# Substitutions in a minibinder against a Bacteroidota thioesterase

The target is a thioesterase from Bacteroidota.

Target sequence: MARVKIDMPSAYRFSCAIPVRIGDVNYGGHLGNDAVVSILHESRLQFLASIGCTELDAFGTAMIMADLAVLYKGEGFYGDILTVEVTADELTSAGFDLFYRISAERDGKTAVLAEAKTGMICFNYEQRKVARLPEALKQKLI

Starting binder sequence: RRYRVVAEPVDADGNGEALEELGFSPESLLRLGRLFFADLDAPDAELVVVIARGDRSVIVRFRLEPVDD

Backbone model:
Amino acid sequence: MARVKIDMPSAYRFSCAIPVRIGDVNYGGHLGNDAVVSILHESRLQFLASIGCTELDAFGTAMIMADLAVLYKGEGFYGDILTVEVTADELTSAGFDLFYRISAERDGKTAVLAEAKTGMICFNYEQRKVARLPEALKQKLI
Amino acid sequence: RRYRVVAEPVDADGNGEALEELGFSPESLLRLGRLFFADLDAPDAELVVVIARGDRSVIVRFRLEPVDD
Repeated sequence: MARVKIDMPSAYRFSCAIPVRIGDVNYGGHLGNDAVVSILHESRLQFLASIGCTELDAFGTAMIMADLAVLYKGEGFYGDILTVEVTADELTSAGFDLFYRISAERDGKTAVLAEAKTGMICFNYEQRKVARLPEALKQKLI
Repeated sequence: RRYRVVAEPVDADGNGEALEELGFSPESLLRLGRLFFADLDAPDAELVVVIARGDRSVIVRFRLEPVDD
């Protein structure tokens, strides 16, 4: 728990484009580190939508984020159109990990700005309990 | 019942100064915690966040505390 080592995947199955907006930049004109976390959340919602889900309804269950790891590697700027790549892995009986890579184009080259992982756990809000990963969801994630 | 979000830096060298050096303000940490707990009705839940840049990393634990008044 105190030591961070994240084996990032070599391939991602989903990507989306998220523009950096003026509200995402800090006083110095750079993409804020907290804004990066918000961008991860947006990309997760878009990924879930692409497989027919929301965080509150994923084939009969909800999901919650149990942990987050963010590795900041580069700077983002207003006007960037970020590519956010998302893939699921590490499936268990009750959850899965999402892996993220945020990049931007700089002078014809791809600059990686951040890599991240969120631990996701299926959850039943009415019972206030961890729930099983539905088979239908599992089939969409693999 | 009313709750507030508490963010507690937890790392080997742990303190809020390390978070500011990594580019996180106290306000940005609380905003993150509020986003996590906004849709979660589980007051004993915890969120663990790891923030890393280069060779530096910080672990932050978010939890809810009840507000009595």

All structures, and all judgments of whether a change strengthens, weakens or preserves binding, are computed rather than measured.

## p.Arg53Val

In the starting design, the first parent sequence, Arg53 on binder strand 2 hydrogen-bonds to target Asn33, rests against Tyr72 and forms a salt bridge with Glu75. With p.Arg53Val included, the binder is predicted to underperform its parent, and the substitution is dropped.

The variant cannot be placed reliably on the target. Valine may suit this partly polar site poorly, or the arginine's contacts may matter in this particular parent.

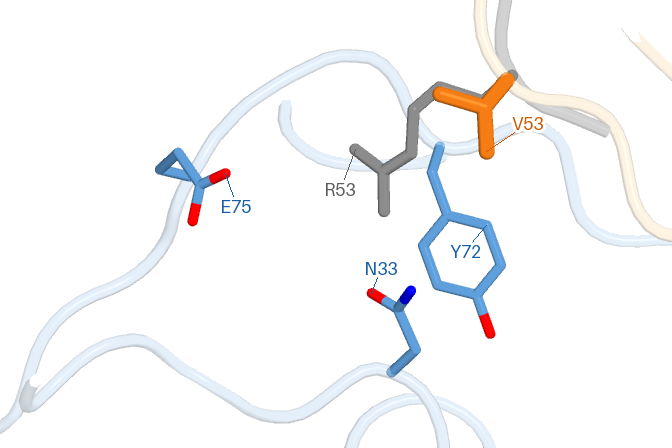
Binder p.Arg53Val, with the old side chain in gray, the new one in orange, and target Asn33, Tyr72 and Glu75 in blue. The close-ups each come from a single predicted structure, whose polar contacts are dashed; the text goes by what most predictions agree on, which may be fewer bonds.

## p.Ser57Leu

Ser57, on binder strand 3, lies against target Val4. The p.Ser57Leu variant is expected to lose affinity and is set aside.

No dependable model of the complex emerges. Although leucine is a plausible partner for valine, the site may prefer something small or polar.

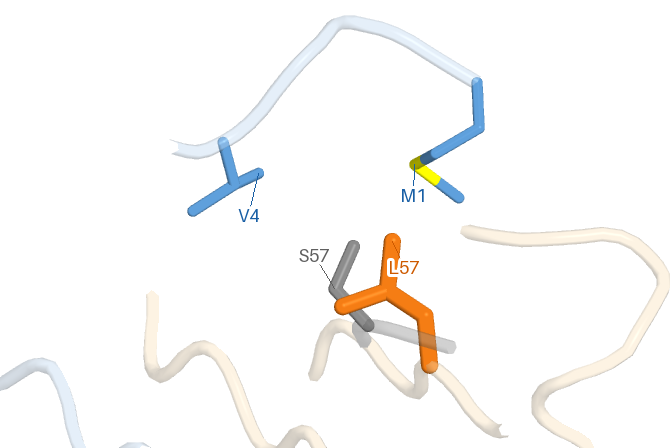
Binder p.Ser57Leu beside target Met1 and Val4.

## p.Leu22Glu and p.Phe36His

Leu22 in binder helix 1 hydrogen-bonds through its backbone to target Asn33, while Phe36 in helix 2 contacts target Met65. Together, p.Leu22Glu and p.Phe36His compromise predicted affinity, so the parent sequence stays.

The binding mode becomes uncertain. Both substitutions make a hydrophobic position more polar, which could disturb the fold or the interface, but their effects cannot be separated.

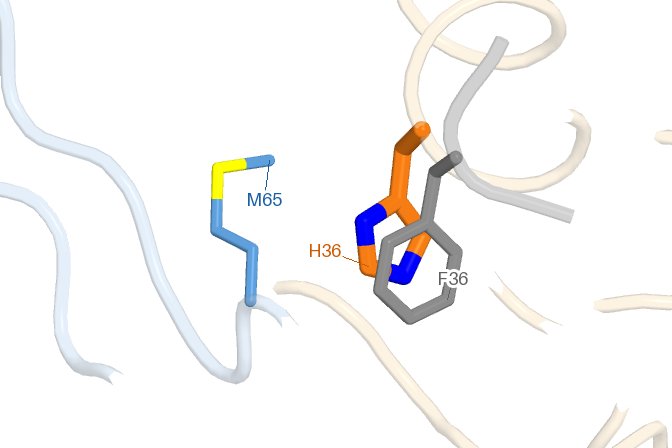
Binder p.Phe36His beside target Met65.

## p.Val50Met

Val50 in binder strand 2 touches target Val4 and Ala69, and its backbone pairs with those of Leu68 and Val70. With p.Val50Met, the binder is predicted to track the parent sequence closely, and valine is retained.

Methionine keeps these contacts and also reaches target Ile6. Elsewhere, binder Ser28 loses touch with target Asp34, and binder Asp39 loses its backbone hydrogen bond to target Tyr125. The gain and the losses may cancel.

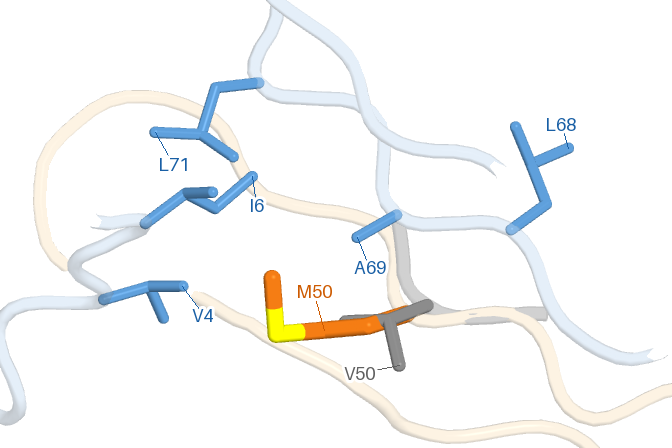
Binder p.Val50Met among target Val4, Ile6, Leu68, Ala69 and Leu71.

## p.Leu40Arg

Leu40, in a binder loop, nestles against target Ile64 and Tyr125. The p.Leu40Arg variant is expected to keep about the affinity of the parent sequence and is not adopted.

Arginine instead hydrogen-bonds to the backbone of target Met65, and binder Phe36 gains contact with target Val37. These interactions probably make up for the lost leucine packing.

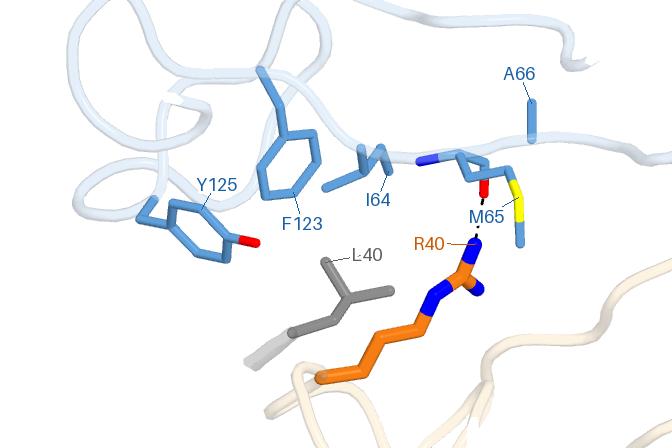
Binder p.Leu40Arg with target Ile64, Met65, Ala66, Phe123 and Tyr125.

## p.Leu22Ser and p.Ala52His

Both binder positions engage the target through their backbones: Leu22 bonds to target Asn33, and Ala52 in strand 2 pairs with target Val70 and Tyr72. Combining p.Leu22Ser with p.Ala52His lowers computed affinity, and neither is kept.

The variant's position on the target is too uncertain to assign contacts. Histidine might crowd the paired strands, or serine might weaken the support for helix 1.

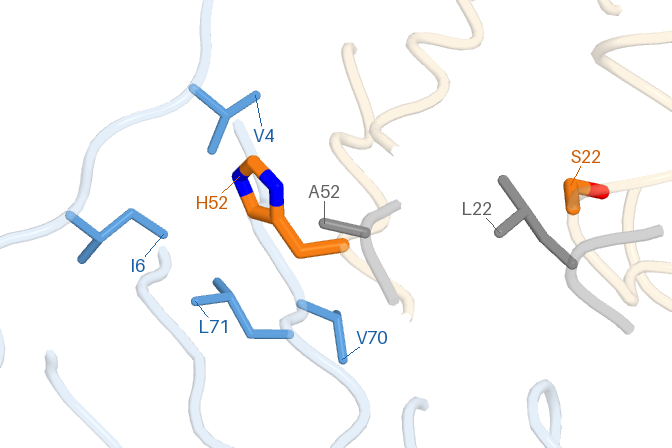
Binder p.Ala52His and p.Leu22Ser, overlaid on the parent's pose, with target Val4, Ile6, Val70 and Leu71.

## p.Asp39Leu and p.Ile59Leu

Binder loop residue Asp39 sits near the like charge of target Glu55 and makes a backbone hydrogen bond to Tyr125. Ile59, on binder strand 3, has no consistent target contact. As long as both p.Asp39Leu and p.Ile59Leu are included, the binder is predicted to fall behind the parent sequence, which is retained.

The modelling settles on no trustworthy arrangement. Removing a repulsion looks helpful in principle, but aspartate may help shape the loop, or the strand may prefer a β-branched isoleucine.

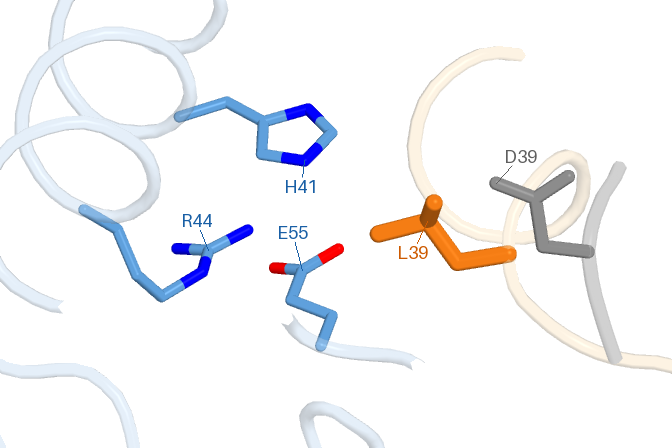
Binder p.Asp39Leu near target His41, Arg44 and Glu55.

## p.Leu32Val

Leu32 in binder helix 2 leans on target Val37. The p.Leu32Val substitution leaves predicted affinity about the same and is not carried forward.

Valine still meets target Val37 and also touches Asp34, suggesting that a shorter hydrophobic side chain suffices here.

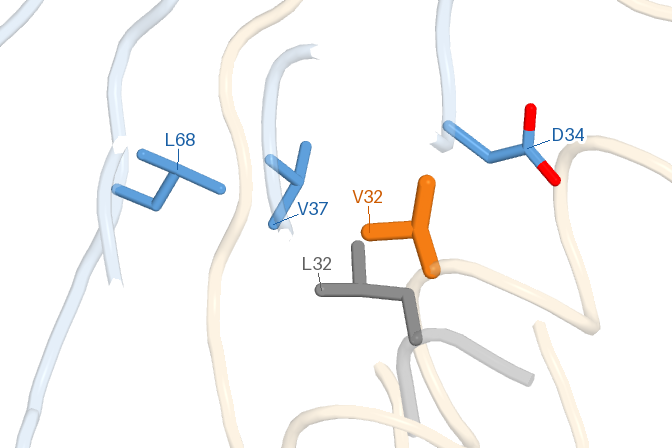
Binder p.Leu32Val with target Asp34, Val37 and Leu68.

## p.Ile51Phe

Ile51 in binder strand 2 contacts target Tyr72. The p.Ile51Phe variant is predicted to gain a great deal of affinity and becomes the parent sequence.

Phenylalanine spans target Val70 and Tyr72, and its broad ring probably covers this hydrophobic patch more fully. In binder helix 2, Leu32 gains contact with target Asp34, as does Phe36 with target Val37. The predicted improvement comes even though binder Ser28 parts from target Asp34 and binder Arg53 loses its salt bridge to target Glu75.

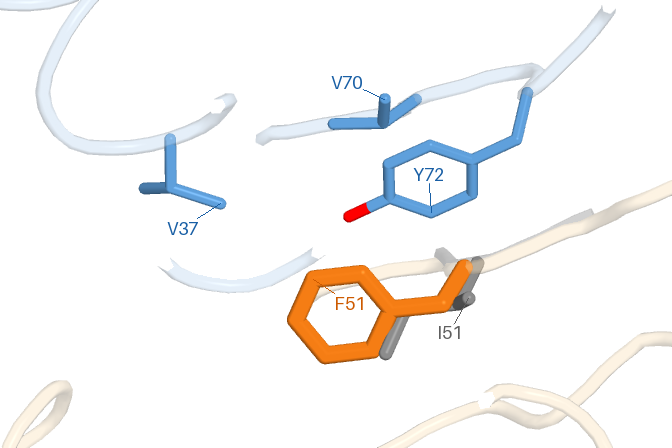
Binder p.Ile51Phe with target Val37, Val70 and Tyr72.

## p.Phe36Ser and p.Leu47Phe

Binder Phe36 now touches target Val37, Met65 and Leu68, while Leu47 on binder strand 2 lies along target Met65, Ala66 and Asp67. Together, p.Phe36Ser and p.Leu47Phe severely compromise modelled affinity, and both are discarded.

Ser36 only grazes target Met65, Phe47 retains just target Ala66, and binder Leu40 loses target Tyr125. Reduced hydrophobic packing is the likely cause, although the share due to each substitution is unknown.

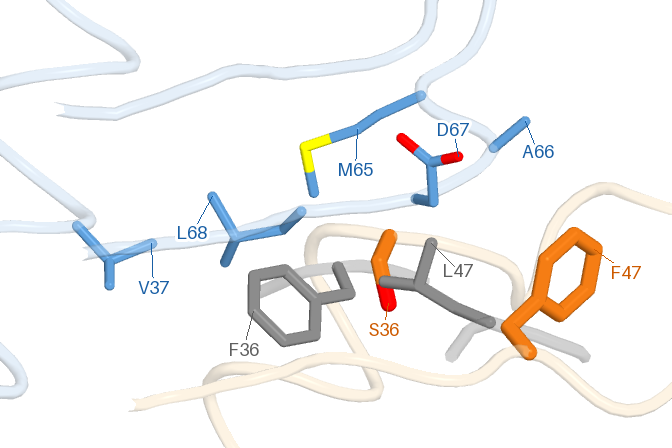
Binder p.Leu47Phe and p.Phe36Ser with target Val37, Met65, Ala66, Asp67 and Leu68.

## p.Ala52Leu

In this parent, binder Ala52 touches target Val4 as well as pairing with Val70 and Tyr72. With p.Ala52Leu included, the binder is expected to underperform the parent sequence, so alanine stays.

Leucine preserves those interactions and adds target Ile6 and Leu71, so the contacts alone do not explain the decline. Fitting a larger side chain here may introduce strain.

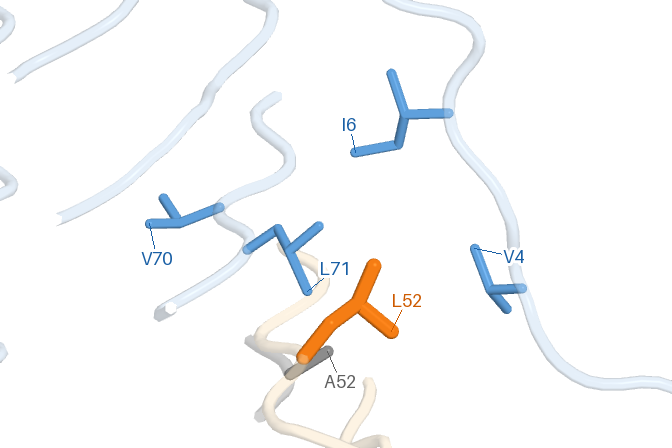
Binder p.Ala52Leu with target Val4, Ile6, Val70 and Leu71.

## p.Asp41Gln and p.Ser57Leu

Binder loop residue Asp41 makes only marginal contact with target Arg128 in this parent, and binder Ser57 skims target Met1, Ala2 and Val4. The variant carrying p.Asp41Gln and p.Ser57Leu is predicted to lose affinity and is not kept.

Gln41 settles against target Tyr125, which binder Leu40 no longer touches, and Leu57 meets target Val4. The result agrees with that of p.Ser57Leu alone, but removing a negative charge near target Arg128 could also contribute.

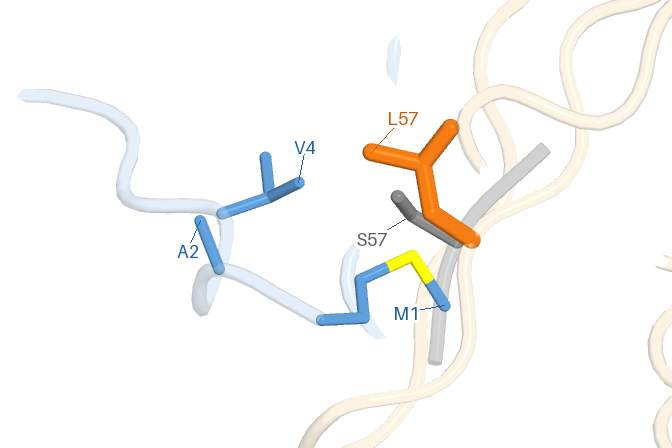
Binder p.Ser57Leu with target Met1, Ala2 and Val4.

## p.Phe36Leu

The ring of binder Phe36 covers target Val37, Met65 and Leu68. The p.Phe36Leu substitution reduces computed affinity, and phenylalanine is retained.

Leucine only brushes the same residues. Binder Leu40 loses target Tyr125, while binder Ser57 gains firmer contact with target Val4. Hydrophobicity alone seems insufficient at position 36, where the ring's size probably matters, in keeping with the paired variants containing histidine or serine.

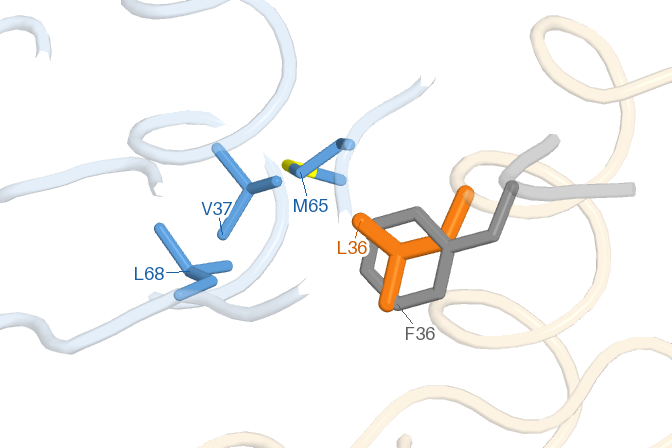
Binder p.Phe36Leu with target Val37, Met65 and Leu68.

## p.Phe51Tyr

Binder Phe51 lies across target Val70 and Tyr72. With p.Phe51Tyr, the binder is predicted to fall far short of the parent sequence, and the substitution is rejected.

Tyrosine keeps the contact with target Tyr72 but loses Val70. A hydroxyl is costly to bury without a hydrogen-bond partner, and it may shift the ring away from the hydrophobic patch.

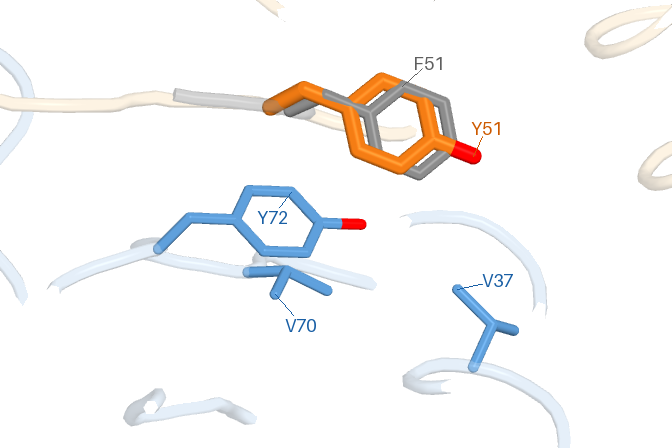
Binder p.Phe51Tyr with target Val37, Val70 and Tyr72.

## p.Ala52Phe

Binder Ala52 sits against target Val4, with its backbone bonded to Val70 and Tyr72. The p.Ala52Phe variant is expected to suffer a large loss of affinity, leaving the parent sequence unchanged.

Like leucine, phenylalanine adds target Ile6 and Leu71 while keeping the strand pairing. The penalty grows from leucine to phenylalanine, which suggests limited room and would also fit the earlier histidine variant. Touching more of the target need not mean fitting it better.

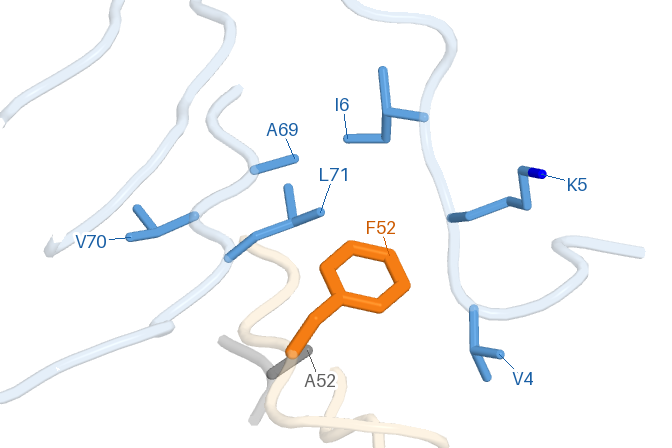
Binder p.Ala52Phe with target Val4, Lys5, Ile6, Ala69, Val70 and Leu71.

## p.Leu47Ile and p.Arg53Ser

Binder Leu47 contacts target Met65, Ala66 and Asp67. Further along the same strand, Arg53 hydrogen-bonds to target Asn33 and rests on Tyr72. Together, p.Leu47Ile and p.Arg53Ser boost predicted affinity, and both join Phe51 in the parent sequence.

Ile47 touches only target Met65 and Ser53 scarcely reaches target Tyr72, so their own contacts do not account for the gain. However, Leu35 in binder helix 2 now meets target His41. The pair may let the helix sit more snugly, though neither substitution can be credited individually.

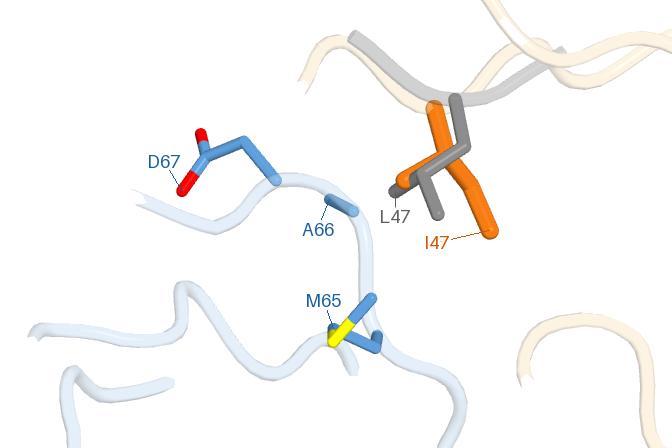
Binder p.Leu47Ile with target Met65, Ala66 and Asp67.

## p.Val48Asn and p.Phe51Pro

In binder strand 2, Val48 pairs with the backbone of target Leu68, and Phe51 covers target Val70 and Tyr72. As long as p.Val48Asn and p.Phe51Pro are both present, binding is predicted to be far weaker than for the parent sequence, so neither is kept.

No reliable bound structure is obtained. Proline removes the aromatic ring and lacks a backbone amide hydrogen, and asparagine favors strands less than valine does. Either could disrupt the strand that pairs with the target.

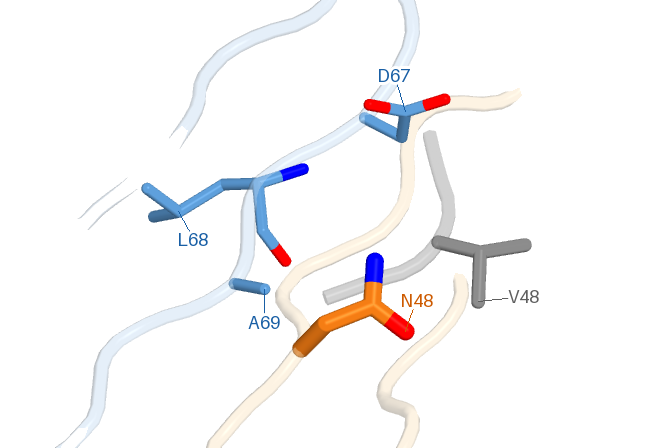
Binder p.Val48Asn, overlaid on the parent's pose, with target Asp67, Leu68 and Ala69.

## p.Phe24Leu

Phe24, in the loop between binder helices 1 and 2, touches target Asn33 and Asp34 in this parent. The p.Phe24Leu variant is expected to gain affinity and becomes the parent sequence.

Leucine has the same target neighbors, and the differences appear elsewhere. Binder Ser28 hydrogen-bonds to target Asp34, while binder Leu40 and Asp41 gain contact with target Ile64 and Tyr125, respectively. A smaller side chain may allow helix 2 and the following loop to settle more closely.

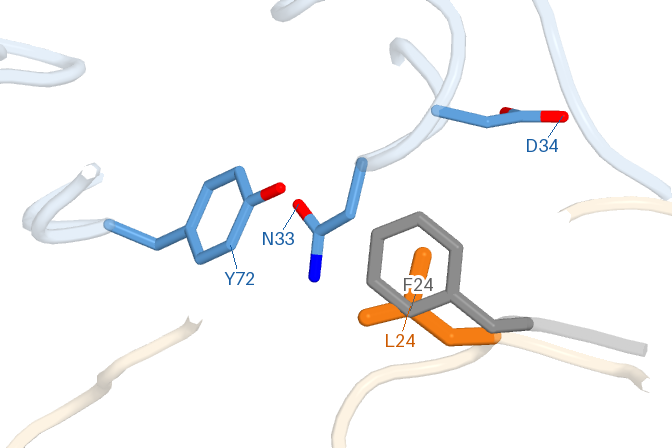
Binder p.Phe24Leu with target Asn33, Asp34 and Tyr72.

## p.Ser53Arg

Binder Ser53 makes only glancing contact with target Tyr72. Restoring the starting residue with p.Ser53Arg has little effect on predicted affinity, and serine stays.

Arginine lies against target Tyr72 without regaining its bonds to Asn33 or Glu75, which may explain why it adds little. This hints that p.Leu47Ile drives the earlier paired gain, but the background differs and that substitution is never tested alone.

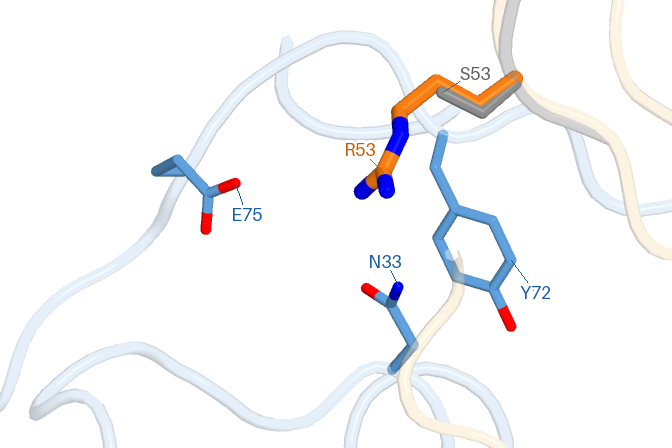
Binder p.Ser53Arg with target Asn33, Tyr72 and Glu75.

## The resulting design

The best design carries p.Phe24Leu, p.Leu47Ile, p.Ile51Phe and p.Arg53Ser. It is predicted to bind far better than the starting design, and its interface is modelled with confidence.

Final binder sequence: RRYRVVAEPVDADGNGEALEELGLSPESLLRLGRLFFADLDAPDAEIVVVFASGDRSVIVRFRLEPVDD

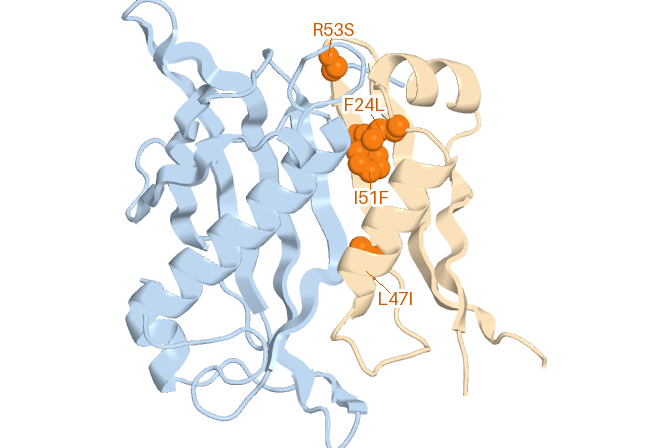
The whole final complex, with the target in pale blue, the binder in pale orange and the side chains that differ from the start as orange spheres.

## What this target wants from a binder

The predictions favor a binder strand whose backbone, at Val48, Val50 and Ala52, pairs with the target strand running from Ala66 to Tyr72. Hydrophobic side chains reinforce the pairing: binder Val49 meets target Leu68, and binder Val50 meets target Val4 and Ala69. The clearest preferences are for phenylalanine at binder position 51, over target Val70 and Tyr72, and for a small alanine at 52.

They also favor a hydrophobic face on binder helix 2, with Phe36 against target Val37 and Met65, Leu35 against target Ser38 and His41, and leucine or valine at 32. In the preceding loop, leucine is preferred to phenylalanine at 24, and in the following loop Leu40 meets target Ile64 and Tyr125. Polar contacts surround this core. Binder Ser28 and Arg31 engage target Asp34, the backbone of binder Leu22 bonds to target Asn33, and binder Asp41 and Asp55 form salt bridges with target Arg128 and Arg3, respectively.

Methionine at binder position 50, arginine at 40 and either serine or arginine at 53 appear tolerated in the backgrounds tested. The predictions argue against tyrosine at 51, bulk at 52, a smaller side chain at 36, valine at 53, leucine at 57 and substitutions likely to break the pairing strand.